A phenylalanine stands out from one helix of the target, a t-SNARE coiled-coil homology domain-containing protein from Microthlaspi erraticum, on a surface where leucines and isoleucines mingle with charged residues. The starting design was an 82-residue minibinder that laid three helices against this surface.

Target sequence: MFLGAAMIQLCQIFRILSLSDFLLGHLTANSRHRNGEIDDLTEEFHGEVADLRNQVKEHHTELTGRMDSMDNKFSELNANMSRISETLAQLVAQR

Starting binder: MSEKEKTKKLRKKFRKHKKEFMESLVKSMEEDPEAGLEKILKFAEKSEKAYDKVEGDPNLSKEEKIVKMAEALIEIMKELTN

Co-folded model of the target and the binder:
Amino acid sequence: MFLGAAMIQLCQIFRILSLSDFLLGHLTANSRHRNGEIDDLTEEFHGEVADLRNQVKEHHTELTGRMDSMDNKFSELNANMSRISETLAQLVAQR
Amino acid sequence: MSEKEKTKKLRKKFRKHKKEFMESLVKSMEEDPEAGLEKILKFAEKSEKAYDKVEGDPNLSKEEKIVKMAEALIEIMKELTN
């Protein structure tokens, strides 16, 4: 599994949580009337959440595709083993 | 308790759960990456839903939306910290 991609997602979660902490900080500091700063941080928060959601969804789709590919290869292997067994049985029957 | 005091208490609670959740998540990624990825997926899904719900509520002021979102994130983090 790709731990490097997971590290990016961990950093995004940390950033999302840090943005929420910064927004709470603006409410406790007497600078909460700076609507432009709050609007910028809120937009950044939403962007980071949406980016995380898309990245995780793409990652999950890739894993599902890999599992489907593995299932297909396993079915192909089973079919090949059945053909080998059938051939061996025929050889035995011929003597 | 003043609104400022309530927000400071909320921020302290948020930081506590952020630390616990991030530690739990890193540990999950180290010990069982599949479990860790599941937590990341759940966090992303739940936080997006919470954001859409809070931002879509016309009865909330900008400040109330910030508080409600932080409260929602605390609950998500509590749920995913095991």
């Amino acid at each position: 599994m790709f731990l490097g991609a997971a590290m990016i997602q961990l950093c995004q979660i940390f950033r999302i949580l840090s943005l929420s902490d910064f927004l709470l900080g603006h409410l406790t500091a007497n600078s909460r009337h700076r609507n432009g700063e709050i609007d910028d941080l809120t937009e950044e928060f939403h962007g980071e959440v949406a980016d995380l959601r898309n990245q995780v969804k793409e990652h999950h789709t890739e894993l599902t595709g890999r599992m489907d590919s593995m299932d297909n290869k396993f079915s192909e292997l089973n079919a090949n083993m059945s053909r080998i067994s059938e051939t061996l049985a025929q050889l035995v029957a011929q003597r | 308790m003043s609104e400022k005091e309530k927000t400071k208490k909320l921020r302290k609670k948020f930081r506590k759960h952020k630390k616990e959740f991030m530690e739990s998540l890193v540990k999950s990624m180290e010990e069982d990456p599949e479990a860790g990825l599941e937590k990341i997926l759940k966090f992303a899904e739940k936080s997006e839903k919470a954001y859409d719900k809070v931002e879509g509520d016309p009865n909330l002021s900008k400040e109330e939306k910030i508080v409600k979102m932080a409260e929602a994130l605390i609950e998500i983090m509590k749920e995913l910290t095991n």

Nothing here was measured: the structures were computed, and each change in binding reflects how a predictive model judged that variant's interface. Every step made one mutation in the parent, the best binder up to that point.

## Step 1: L73D

Leu73, in the binder's third helix, rested against target Phe45. Introducing L73D lowered the predicted affinity. The aspartate only grazed target Leu17, and the second helix lost contacts with target Val49 and Leu52. A charge was probably costly in such nonpolar surroundings.

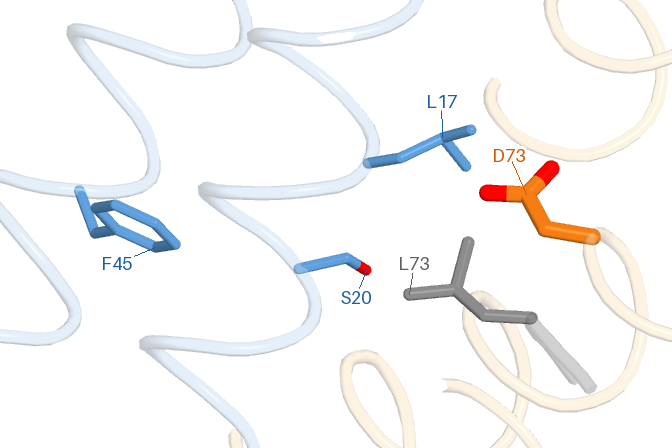
L73D near target Leu17, Ser20 and Phe45, with the old side chain gray, the new one orange and target residues blue. Throughout, dashed lines are the polar contacts of just the one model drawn; the text follows the consensus of the predictions, so the two can differ.

## Step 2: M29I

Met29, in the binder's first helix, brushed target Leu3, Ala6 and Leu10. With M29I, predicted binding came out about equal to the parent's. Isoleucine sat more firmly against Ala6 and Leu10, but binder Ile40 lost touch with Leu10, perhaps cancelling the gain.

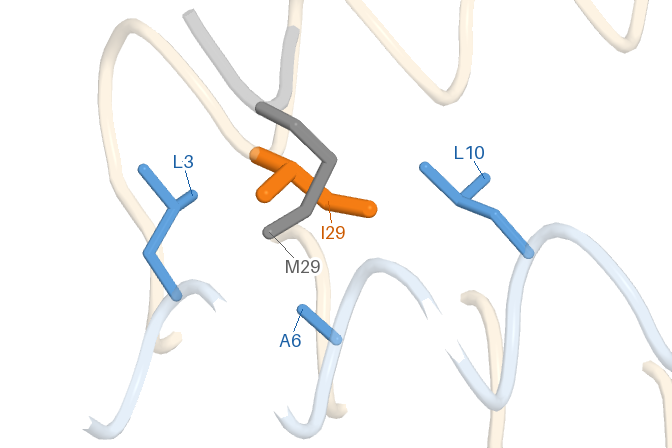
M29I beside target Leu3, Ala6 and Leu10.

## Step 3: F14I

The binder's Phe14, also in the first helix, lay across target Leu17, Ser20, Asp21 and Leu24. Modelled binding held after F14I. Isoleucine kept only Asp21, while binder Thr7 and Leu10 picked up Leu24 and may have compensated for the missing ring.

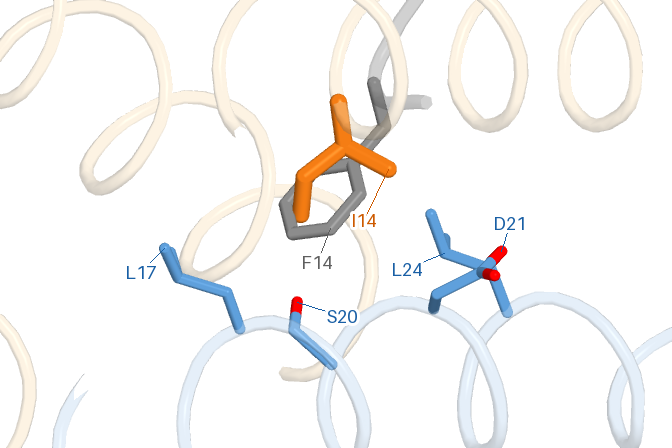
F14I with target Leu17, Ser20, Asp21 and Leu24.

## Step 4: I40T

Ile40, in the binder's second helix, met target Gln9, Leu10 and Ile13. In the presence of I40T, computed binding appeared unaffected. Threonine retained Gln9 and Ile13 and exchanged Leu10 for Leu52 and Val56, suggesting that this partly polar spot could accept a hydroxyl.

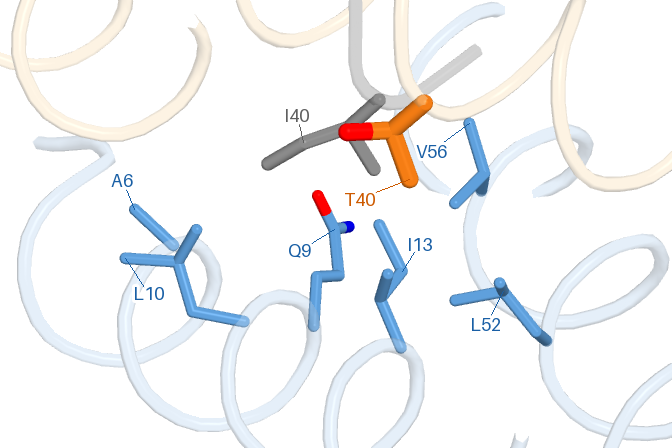
I40T among target Gln9, Leu10, Ile13, Leu52 and Val56.

## Step 5: F14W

F14W enlarged the binder's ring in the stretch between target Leu17 and Leu24. It cut the predicted affinity sharply. No reliable bound arrangement emerged, so contacts could not explain the loss, though the indole may have been too bulky.

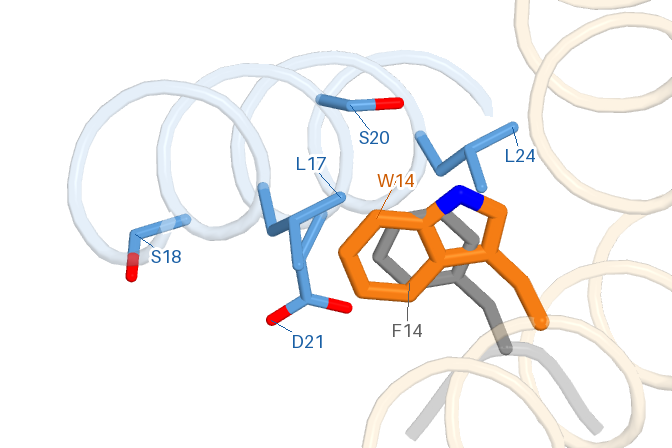
F14W near target Leu17, Ser20, Asp21 and Leu24.

## Step 6: F14R

The same phenylalanine, which touched target Asp21 as well as the leucines, became arginine. With F14R, predicted binding came out far weaker than the parent's. The placement of the binder was again uncertain. A long, charged side chain presumably suited the leucines poorly, despite the nearby acid.

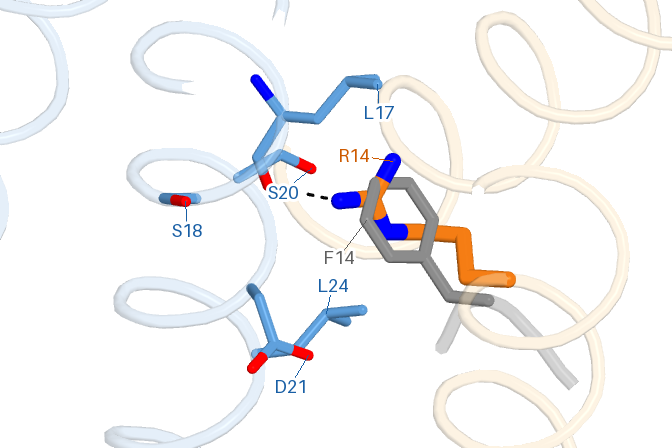
F14R near target Leu17, Ser20, Asp21 and Leu24.

## Step 7: A70L

Ala70, in the binder's third helix, set its methyl group against target Leu24. Modelled binding worsened greatly after A70L. There was no trustworthy complex to inspect, but a plausible reading is that the helices approached too closely to admit leucine.

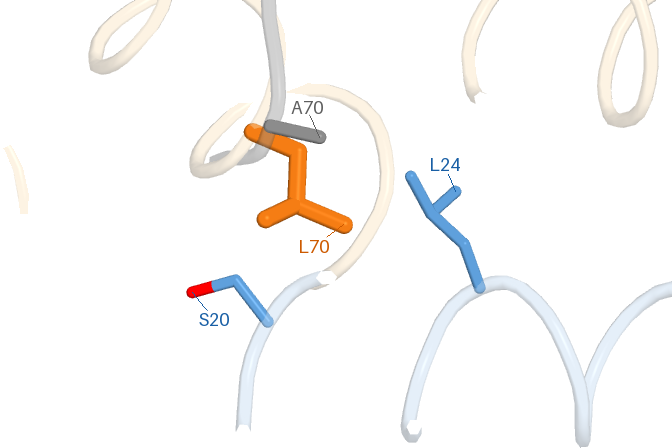
A70L next to target Ser20 and Leu24.

## Step 8: K8T

Lys8, early in the binder's first helix, leaned on target Thr28. In the presence of K8T, predicted binding appeared unchanged. Threonine scarcely reached Thr28, and binder Lys4 let go of it too, so these peripheral contacts probably contributed little.

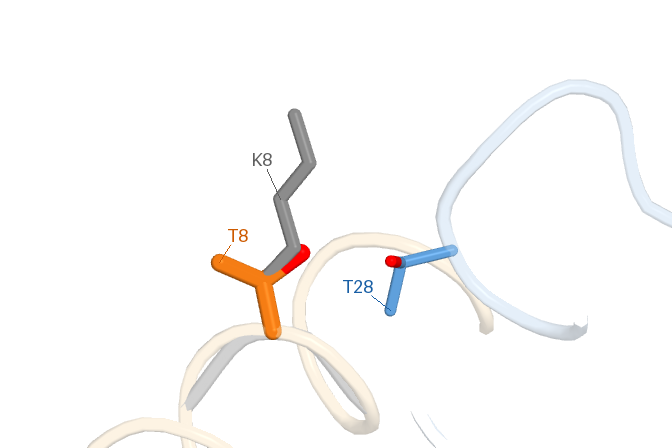
K8T beside target Thr28, with the old binder laid onto the new pose.

## Step 9: E63D

Glu63, in the binder's third helix, touched target Leu27. Introducing E63D kept the predicted affinity where it was. Aspartate preserved both the charge and the Leu27 contact, which likely explains the tolerance.

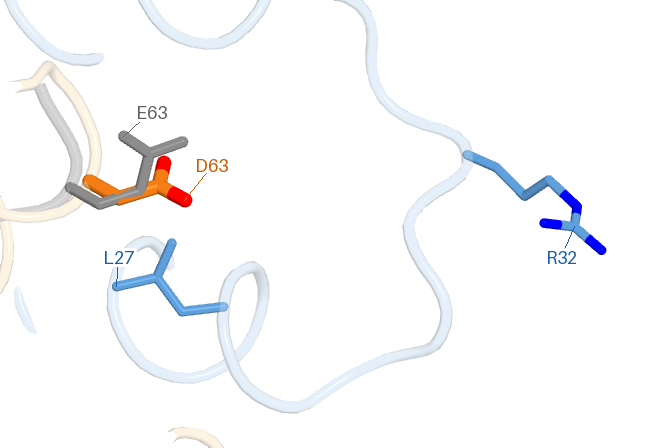
E63D with target Leu27 and Arg32.

## Step 10: E48L

Glu48, in the binder's second helix, lay against target Val49 and Arg53 and formed a salt bridge with the arginine. With E48L, predicted binding came out far stronger, and this variant became the parent.

Leucine nestled against Leu52, Arg53 and Val56. Binder Asp52 took over the salt bridge to Arg53, while binder Tyr51 gained a hydrogen bond to target His46 and binder Glu55 also met that histidine. The likely benefit was covering a greasy patch with a matching side chain while the arginine still had an acidic partner.

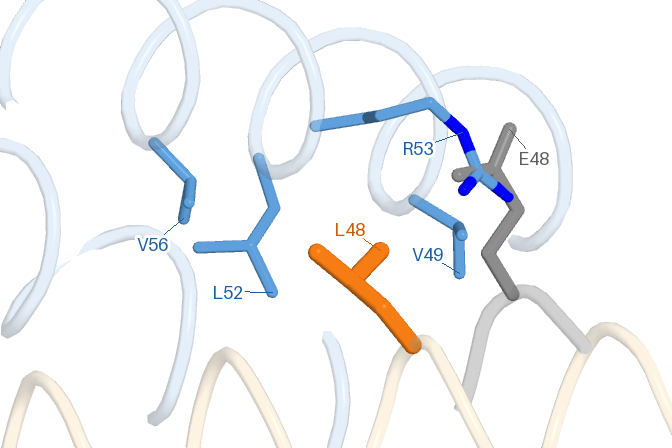
E48L among target Val49, Leu52, Arg53 and Val56.

## Step 11: K18R

Lys18, in the binder's first helix, ran along the target's Phe14 and Leu17 and hydrogen-bonded to its Ser18. Modelled binding held after K18R. Arginine kept only Leu17, which suggested that the hydrogen bond was dispensable.

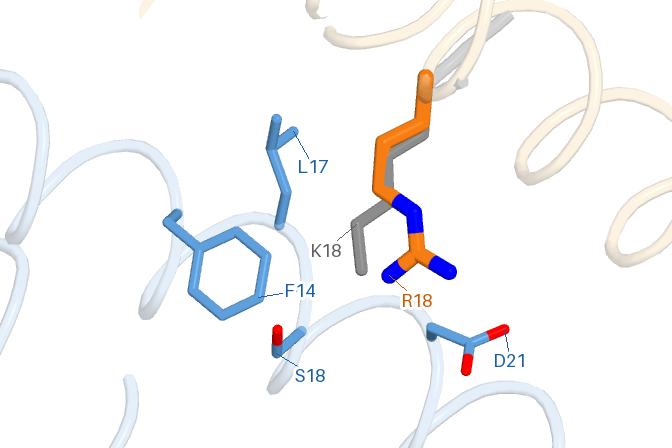
K18R with target Phe14, Leu17, Ser18 and Asp21.

## Step 12: I66W

Ile66, in the binder's third helix, fitted against target Leu23 and Leu27. In the presence of I66W, computed binding appeared greatly diminished. Tryptophan kept Leu23, reached target Phe45 and hydrogen-bonded to target Thr42, but both it and binder Thr7 lost Leu27. The new contacts apparently could not make up for disturbing a snug aliphatic fit.

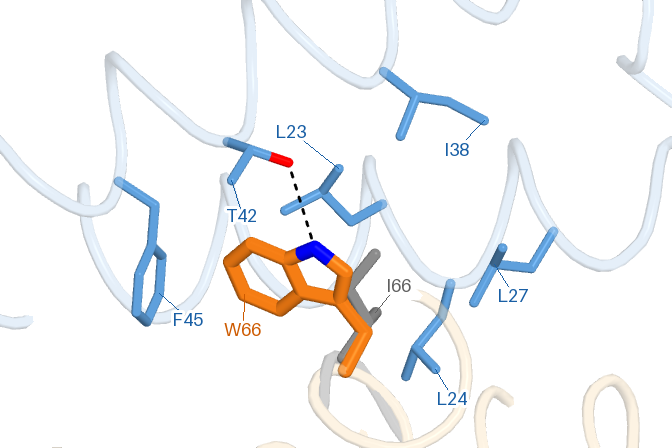
I66W among target Leu23, Leu27, Thr42 and Phe45.

## Step 13: F43R

Phe43, in the binder's second helix, covered target Ile13 and Leu17. Introducing F43R lowered the predicted affinity. Arginine found no lasting partner on the target. Binder Phe21 gained a contact with Leu17, but this seemingly did not replace the lost hydrophobic cover.

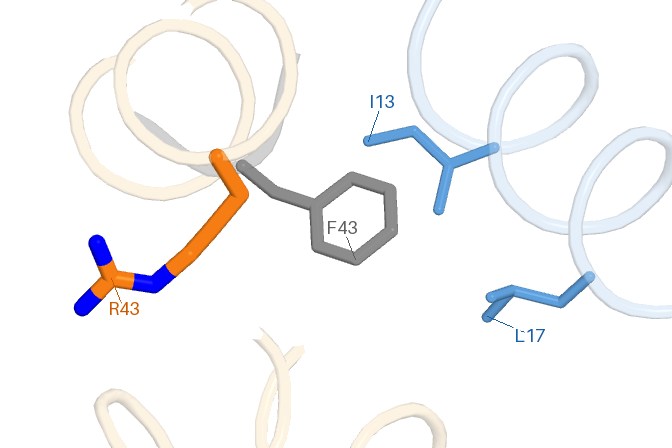
F43R near target Ile13 and Leu17.

## Step 14: K4V

Lys4, near the binder's amino terminus, touched target Thr28 and hydrogen-bonded to Asn30 and the Ala29 backbone in the adjoining loop. With K4V, predicted binding came out level with the parent's. Valine kept only Thr28. Such bonds at an interface's edge compete with water and were probably worth little.

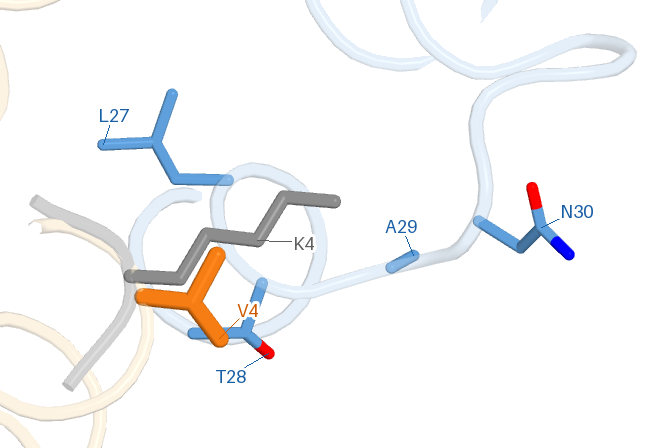
K4V beside target Leu27, Thr28, Ala29 and Asn30.

## Step 15: K8F

K8F put an aromatic ring in place of the binder lysine that leaned on target Thr28. Modelled binding stayed about the same. Like threonine earlier, phenylalanine only skimmed Thr28, suggesting there was little here to grip.

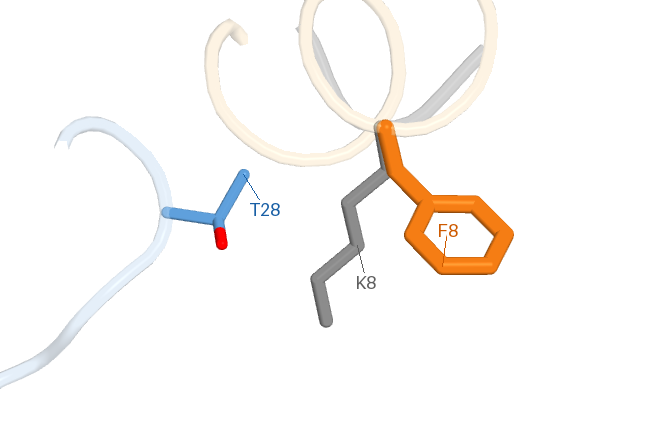
K8F beside target Thr28.

## Step 16: L73R

In the current parent, binder Leu73 rested against target Leu17. In the presence of L73R, predicted binding appeared severely diminished. Arginine extended to target Ile16 and Phe45, and binder Met69 lost its hold on Phe45. Taken with the aspartate result, this implied that the hydrophobic site disfavored charge of either sign.

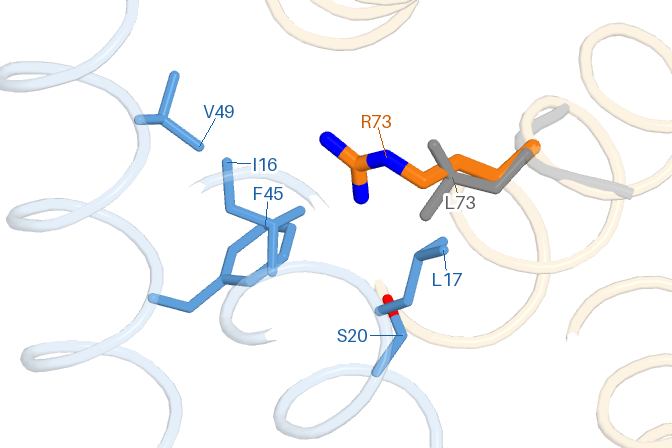
L73R among target Ile16, Leu17 and Phe45.

## Step 17: I40Y

Binder Ile40 now contacted target Gln9 and Ile13. Introducing I40Y raised the predicted affinity, and the mutation was kept. Tyrosine retained those partners, reached target Leu52 and hydrogen-bonded to target Gln12. Threonine had also reached Leu52, in an earlier parent and without benefit, so the gain more likely came from the broad ring, the Gln12 bond or both.

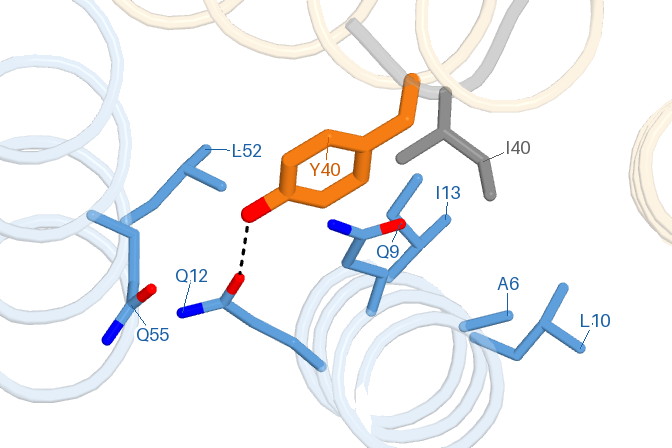
I40Y with target Gln9, Gln12, Ile13 and Leu52.

## What the target wants

The best design carried E48L and I40Y. It was predicted to bind far better than the starting binder, with a confidently modelled interface.

Final binder: MSEKEKTKKLRKKFRKHKKEFMESLVKSMEEDPEAGLEKYLKFAEKSLKAYDKVEGDPNLSKEEKIVKMAEALIEIMKELTN

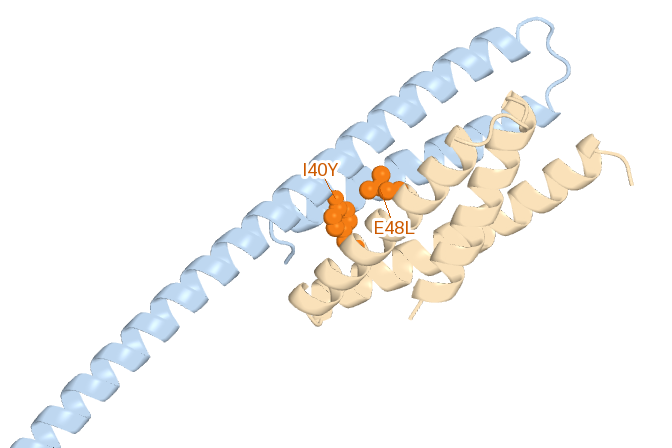
The final complex, with the target pale blue, the binder pale orange and the side chains that differ from the start as orange spheres.

The predictions favored a hydrophobic core of well-matched sizes. That meant leucine at binder position 48 against target Leu52 and Val56, with binder Asp52 pairing with target Arg53, and tyrosine at position 40, its ring against target Ile13 and its hydroxyl available to target Gln12. They also favored keeping binder Phe43 over target Ile13 and Leu17, binder Leu73 near target Leu17 and Phe45, binder Ile66 against target Leu23 and Leu27, and the small binder Ala70 opposite target Leu24. Position 14 did best with a nonpolar side chain of moderate size, phenylalanine or isoleucine.

The changes to avoid, by these predictions, were charge at binder positions 14, 43 and 73, and extra bulk at 14, 66 and 70. Positions 4, 8, 18, 29 and 63 tolerated the substitutions tried but showed no computed gain.